# Fitting a minibinder to a Type VI secretion protein

The target, a Type VI secretion protein from Aureimonas, presents a chemically mixed site where aromatic rings and prolines lie among charged side chains. An 82-residue minibinder must cover the nonpolar groups without stranding a charge away from water or a partner.

Target sequence: MRDVTLSRRSLLALGLLLPVAGCSLLKKDPPLAKEIEIKKPADGAKIDFLATASPLVNPGRDGVPSPISVRLYILSSPDLFTEANFFELWEKDEATLGATLLGKKELFMTPSDVQRISAPLAPDALAVGVTVGFEEFQKAKWRAIIPLQGEKTLKIRAKIDSESVTLGPQDD

Starting binder: SMKEIFIKLYKKGKEKFKKAKSKEEKKEVVKEAVKEAAEKLGFKLKEDFEIDPEEFPLQPDFSEFYRLLRDNAGIKIKDLLQ

Folding the sequences together gives this model.
Amino acid sequence: MRDVTLSRRSLLALGLLLPVAGCSLLKKDPPLAKEIEIKKPADGAKIDFLATASPLVNPGRDGVPSPISVRLYILSSPDLFTEANFFELWEKDEATLGATLLGKKELFMTPSDVQRISAPLAPDALAVGVTVGFEEFQKAKWRAIIPLQGEKTLKIRAKIDSESVTLGPQDD
Amino acid sequence: SMKEIFIKLYKKGKEKFKKAKSKEEKKEVVKEAVKEAAEKLGFKLKEDFEIDPEEFPLQPDFSEFYRLLRDNAGIKIKDLLQ
């Protein structure tokens, strides 16, 4: 049972989605987000943070790439970070994040820039977030966040493209 | 380096901008920050440089500071690379 972009009112679900062989999927548990266990850091844990900026980063209205600010956040909870709008988080980050803000770093990057920094992971840290001050923030993917899984050294990369940021492994 | 000087001048201007109480004070803070940055980085500010407070964002950010200097003093990305 399959639904296309057409009227999927019955939704769901349903269910029924597909790639993986149709009907043999009826009672299978999908890979779950629950397979990602959120765990507080070990004693002395740290982040090894790599930021890479595209040659085409932050083009603005005139289409010309420009320098950008990048902020790294160590958080005890992701909720306030993910719920805030751009102005709340960019202009009033400390007030908006409140007690969930455990650490903050700011980088200033030009197009094609590569920077690596290290920071401790506070004992209560449960997530790491990044924001990027894109000029065209309304159409940009200006934030990303990942949960912590008890890493001793979290090696992570912020890949900053024209109008997007993603967090992923440094090897990608 | 010129990038480090640029960043320091941006931060200085942003702190003054936060303390400004009126639109006119904010306009003057931005004008002074751009003039200081052009002077200290060795660029000539164009003669007709003005800030239009109706079009200027309420809180300028790093890329907007760069753009003001690019458009009014000719700074380029390569100048920020040591």

All structures and effects here come from computational prediction, not from measurement. Each trial makes substitutions in the binder and is compared with the current lead, initially the starting design. Residues belong to the binder unless identified as the target's.

## Trial 1: I7L/D61E

I7, in helix 1, packs against target F108, while loop residue D61 grazes target W90 and G133. The variant is predicted to bind far worse and is dropped. It has no reliable pose, so the effects of these conservative changes cannot be traced to contacts.

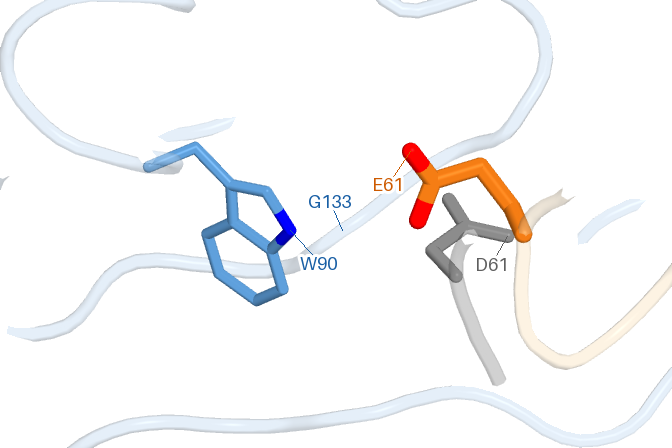
D61E is shown near target W90 and G133, with the old side chain gray, the new one orange and target residues blue. Dashes in these pictures mark polar contacts in a single prediction; only those that persist from model to model count as bonds in the text.

## Trial 2: I51V/L58F/D61S

Loop residues I51 and L58 make no lasting target contact, and D61 only brushes the surface. Predicted binding improves, making this the current lead. V51 remains uninvolved, but F58 packs against target F87 and E91, S61 meets target W90, and Q59 gains a backbone hydrogen bond with target E91. Fuller coverage of this helical patch may explain the gain, though no substitution is isolated.

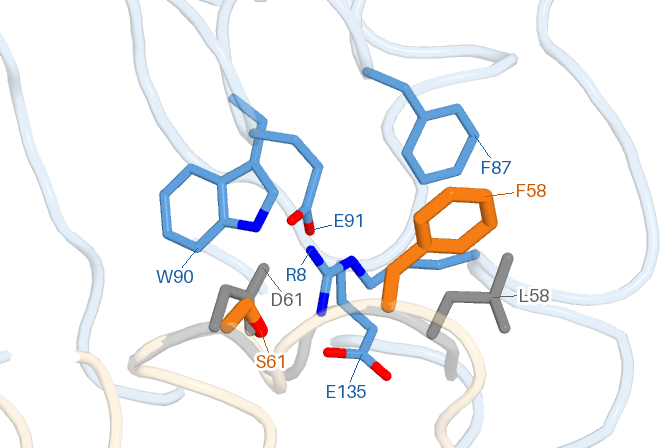
L58F and D61S appear near target F87, W90 and E91, with the old binder superimposed on the new pose.

## Trial 3: F62L/E64W

In helix 3, F62 rests on target P67, I68 and F108, and E64 lies near the like-charged target E135. The pair is predicted to bind far worse. L62 keeps the same partners, W64 finds none, and contacts at Q59, S61 and L80 disappear. Leucine may fill the space less well than phenylalanine, although tryptophan could also be responsible.

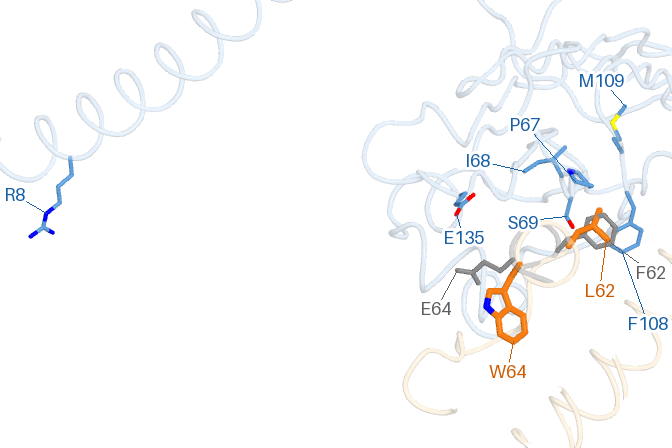
F62L and E64W are shown with target P67, I68, F108 and E135.

## Trial 4: Q59G/E64K

Loop residue Q59 packs and hydrogen-bonds with target E91, while E64 faces target E135. Predicted binding is far worse. K64 packs against target E135, but G59 hardly reaches the surface, and the pose shifts, taking Y10 and K11 off target F108. Glycine may loosen the loop enough to outweigh any benefit of charge reversal.

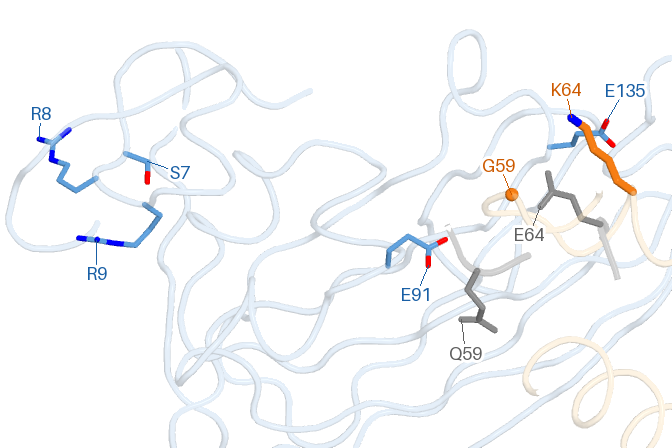
Q59G and E64K are shown with target E91 and E135.

## Trial 5: E55R/E64F

E55 sits in a loop with no stable target partner, and E64 still neighbors target E135. Predicted binding is essentially unchanged, so the current lead stays. R55 engages nothing, F64 skims target E135, and S61 leaves target W90. Removing the like-charge pairing brings no net gain in this combination.

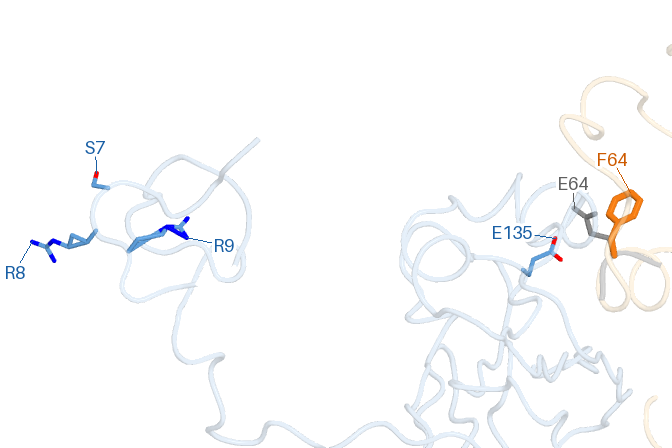
E64F is shown with target R8 and E135.

## Trial 6: E55V/P57K/I77Y

Of these loop residues, only I77 has steady contacts, with target P67 and P111. The variant is predicted to bind about as well as the current lead and is not kept. V55 and K57 make no lasting contact. Y77 adds target T110 while L80 loses it, perhaps an even exchange.

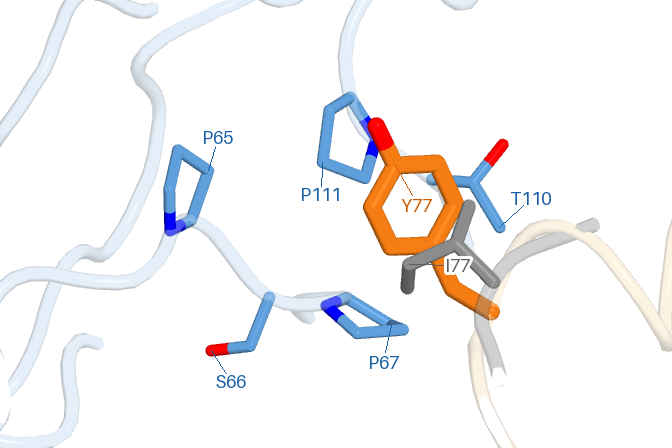
I77Y is shown with target P67, T110 and P111.

## Trial 7: K3I/F58S/L68H

K3, in helix 1, hydrogen-bonds to the backbone of target F108 and forms a salt bridge with target D113. F58 lies against target F87 and E91, while L68 in helix 3 has no steady partner. Predicted binding holds level, and the current lead remains.

I3 merely brushes target T110, which L80 releases, and H68 stays unengaged. S58 keeps target F87 and hydrogen-bonds to target E91, possibly offsetting the losses. Neither K3 nor the ring at 58 appears indispensable here.

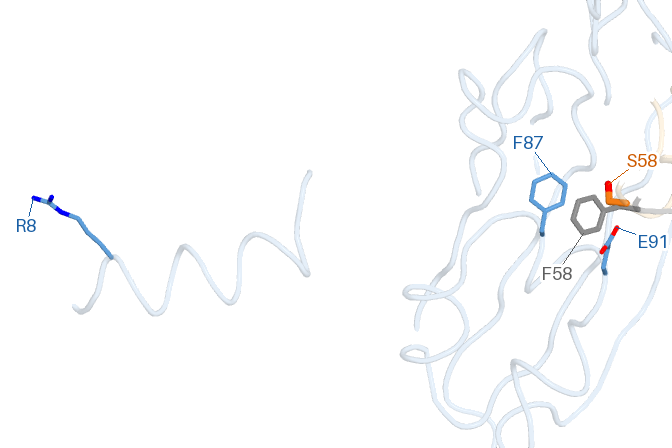
F58S is shown with target F87 and E91.

## Trial 8: P60L/I75L

Neither loop residue touches the target consistently. The variant is predicted to bind better and becomes the current lead. Neither leucine makes steady contact either, but the pose shifts: F58 reaches target F86 and K14 forms a salt bridge with target E91, while Q59 loses its backbone hydrogen bond and S61 leaves target W90. The benefit seems indirect, perhaps because removing proline lets the loop settle differently.

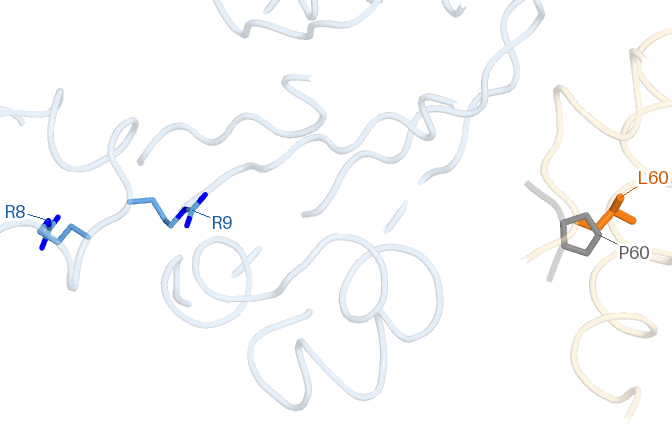
P60L is shown with target R8 and R9.

## Trial 9: S63K/E64Q/L81F

In helix 3, S63 hydrogen-bonds to target E135 and E64 packs against it, while loop residue L81 grazes target T110. Predicted binding becomes far worse. No dependable pose emerges, leaving the cause uncertain.

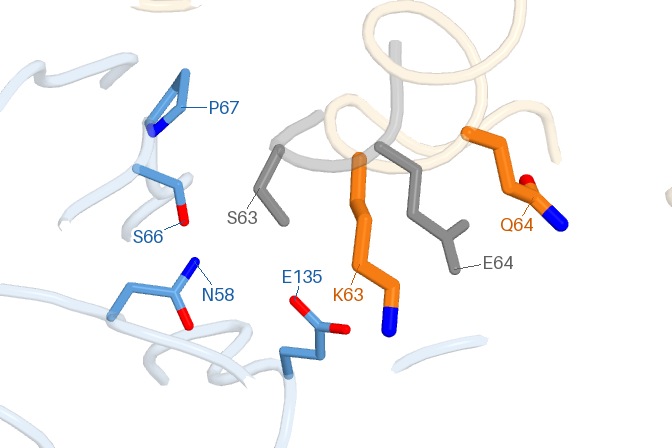
S63K and E64Q are shown with target N58, S66, P67 and E135.

## Trial 10: Y10L/Y66I/L80M

Y10 in helix 1 packs against target F108, Y66 in helix 3 against target P67, and loop residue L80 against target T110. This variant is predicted to bind far worse and cannot be placed with confidence. Losing both aromatic rings is a plausible but unconfirmed cause.

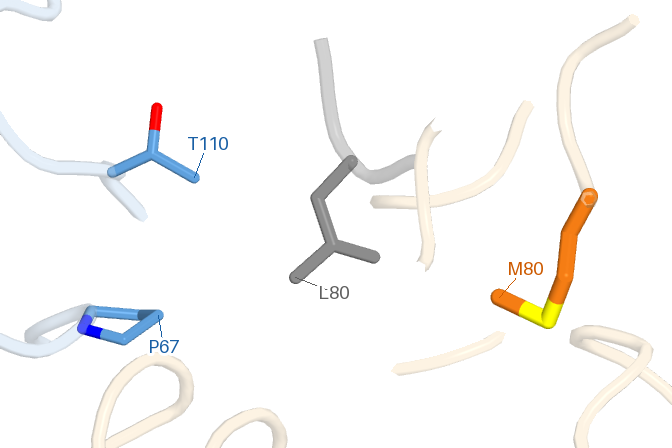
L80M is shown near target P67 and T110, with the variant superimposed on the earlier design's pose.

## Trial 11: K14R/E64K

K14, in helix 1, pairs with target E91 but lies near the positive target R71. E64 presses against the negative target E135. Better binding is predicted, and both substitutions enter the current lead.

R14, still near target R71, now forms a salt bridge with target E106, while K64 only skims target E135. Arginine's longer reach and the removal of repulsion may both contribute. E64K also appeared in trial 4, so its presence alone does not decide the outcome.

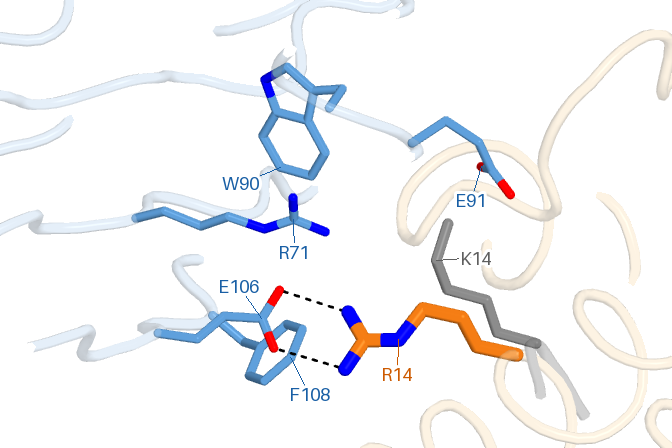
K14R is shown with target R71, E91 and E106.

## Trial 12: S63N/Y66F/L80S

S63 lightly touches target N58, S66, P67 and E135. Y66 packs against target S66 and P67, and L80 against target T110. Together the substitutions are predicted to bind far worse. N63 hydrogen-bonds to target E135, but F66 retains only target P67 and S80 disengages. I77 also leaves both target prolines, and K3 loses its backbone hydrogen bond, suggesting that this flank of the interface loosens.

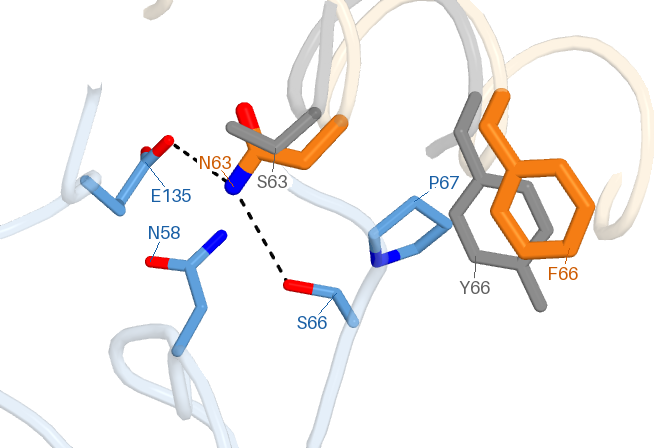
S63N and Y66F are shown with target N58, S66, P67 and E135.

## Trial 13: I7W/Q59Y/F62W

I7 and F62 share target F108, with F62 also covering target P67 and I68. Q59 grazes target F86, W90 and E91. The variant is predicted to bind far worse.

Yet each new ring touches more: W7 adds target E106, W62 adds target S69, and Y59 spreads across target F86, F87, W90, E91 and F137, although F58 loses target F86. These contacts do not explain the decline, but crowding is a possibility.

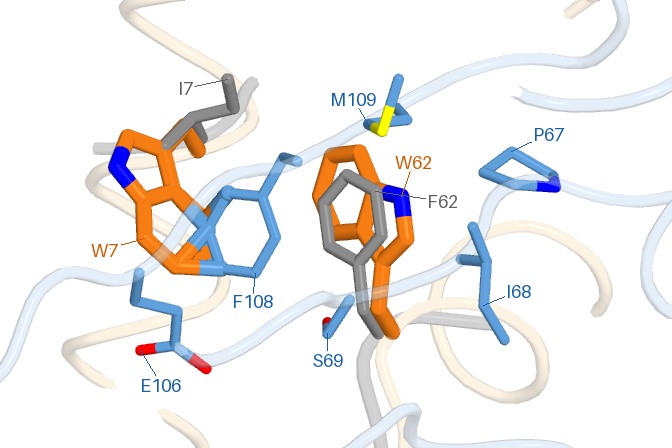
I7W and F62W are shown with target P67, I68, S69, E106 and F108.

## Trial 14: R14F/L80R

R14 pairs with target E106, and L80 rests on target T110. Far worse binding is predicted. F14 only brushes target R71, W90 and E91, and R80 has no stable partner. New hydrogen bonds, from S61 to target E135 and S63 to target N58, apparently cannot replace the lost salt bridge and packing.

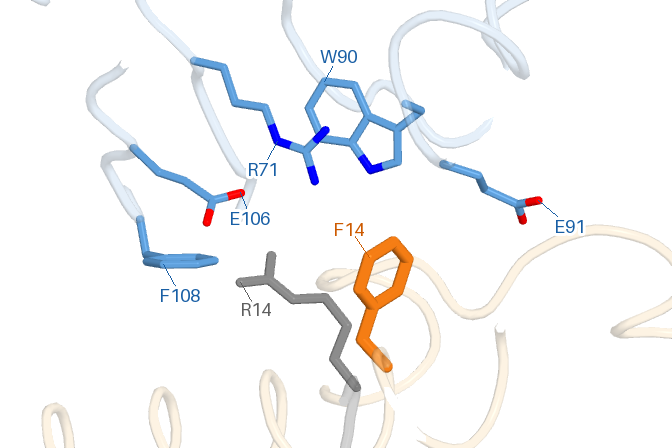
R14F is shown with target R71, W90, E91 and E106.

## Trial 15: F58V/K64N/R67Y

F58 lies against target F86, F87 and F137, and K64 skims target E135. R67, in helix 3, forms salt bridges with target D62 and E135. The variant is predicted to bind worse.

V58 retains only target F87, and N64 hydrogen-bonds to target E135. Y67 packs against target G60 and S66, hydrogen-bonding to the latter and to the backbone of target G60 and V64. These neutral interactions may be worth less than the charge pairing and aromatic packing they replace.

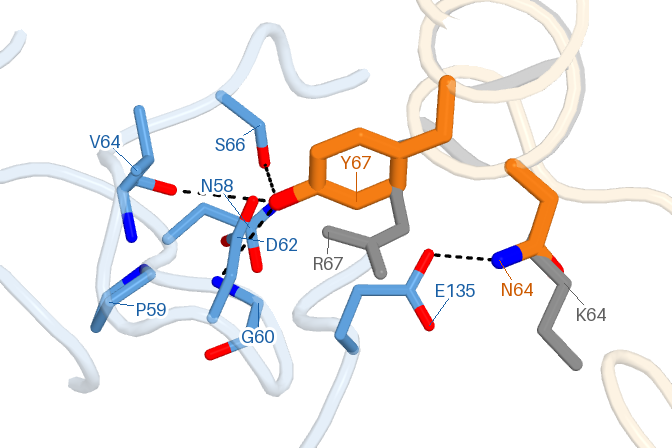
K64N and R67Y are shown with target G60, D62, V64, S66 and E135.

## Trial 16: S63Y/I77S

S63 sits lightly against the target loops, and I77 covers target P67 and P111. Predicted binding is far worse. Y63 packs against target E135, but S77 scarcely reaches target T110 and P111. F58 loses target F86, and R67 approaches the like-charged target R61. Added bulk at 63 and lost nonpolar cover at 77 could each contribute.

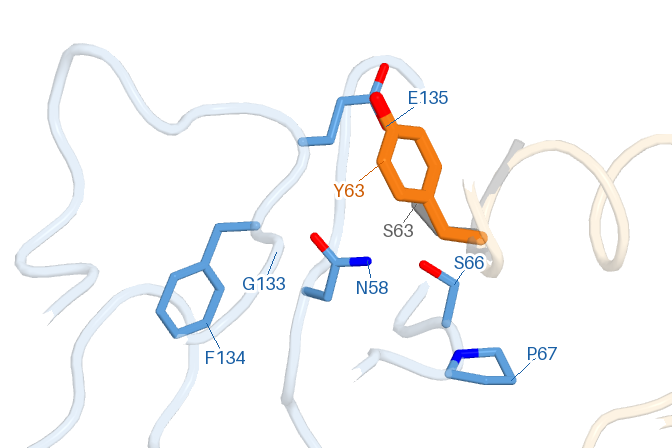
S63Y is shown with target N58, S66, P67 and E135.

## Trial 17: R14H/F58Y/R70Q

R14 pairs with target E106, F58 contacts the target's phenylalanine cluster, and R70 in helix 3 pairs with target D62. The combination is predicted to bind worse. H14 packs and hydrogen-bonds with target E91 instead, Y58 only grazes target F87 and E91, and Q70 disengages. Lost salt bridges and reduced ring packing probably share the cost.

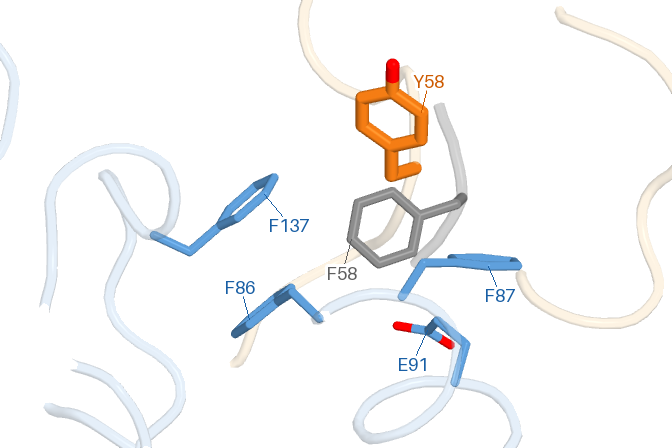
F58Y is shown with target F86, F87, E91 and F137.

## The resulting design

The best design comes from trial 11 and carries K14R/I51V/L58F/P60L/D61S/E64K/I75L. It is predicted to bind far better than the starting design, with a confidently modelled interface.

Final binder: SMKEIFIKLYKKGREKFKKAKSKEEKKEVVKEAVKEAAEKLGFKLKEDFEVDPEEFPFQLSFSKFYRLLRDNAGLKIKDLLQ

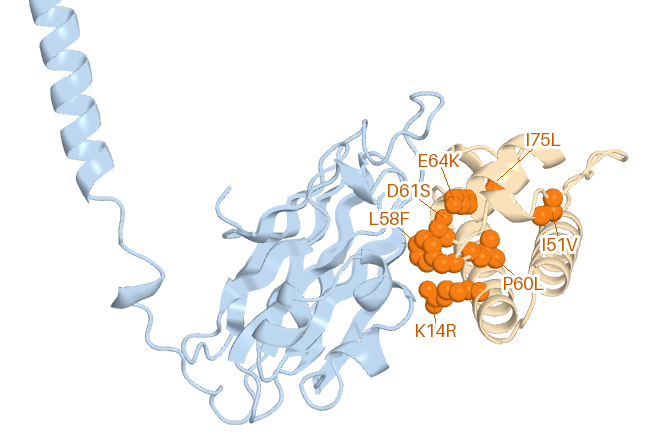
The final complex has the target in pale blue, the binder in pale orange and the side chains that differ from the start as orange spheres.

## What this target wants from a binder

The predictions favor close packing around target F108 and P67. I7, Y10, K11 and F62 surround the phenylalanine, while F62, Y66 and I77 cover the proline and L80 rests on target T110. Position 77 accommodates isoleucine or tyrosine. Phenylalanine at 58 suits target F86, F87 and F137, although serine was tolerated in an earlier pose.

Around this core, the predictions favor positive side chains facing target acids: R14 with E106, R67 with D62 and E135, and R70 with D62. K3 pairs with target D113 but appears more replaceable. The favored design also has no acid at 61 or 64 and no proline at 60.

The predictions discourage replacing the residues at 7, 10, 62, 66 or 80, enlarging S63, putting glycine or tyrosine at 59, and giving up the arginine salt bridges. Because substitutions always came in groups, these cautions rest on combinations, and none isolates a single residue's effect.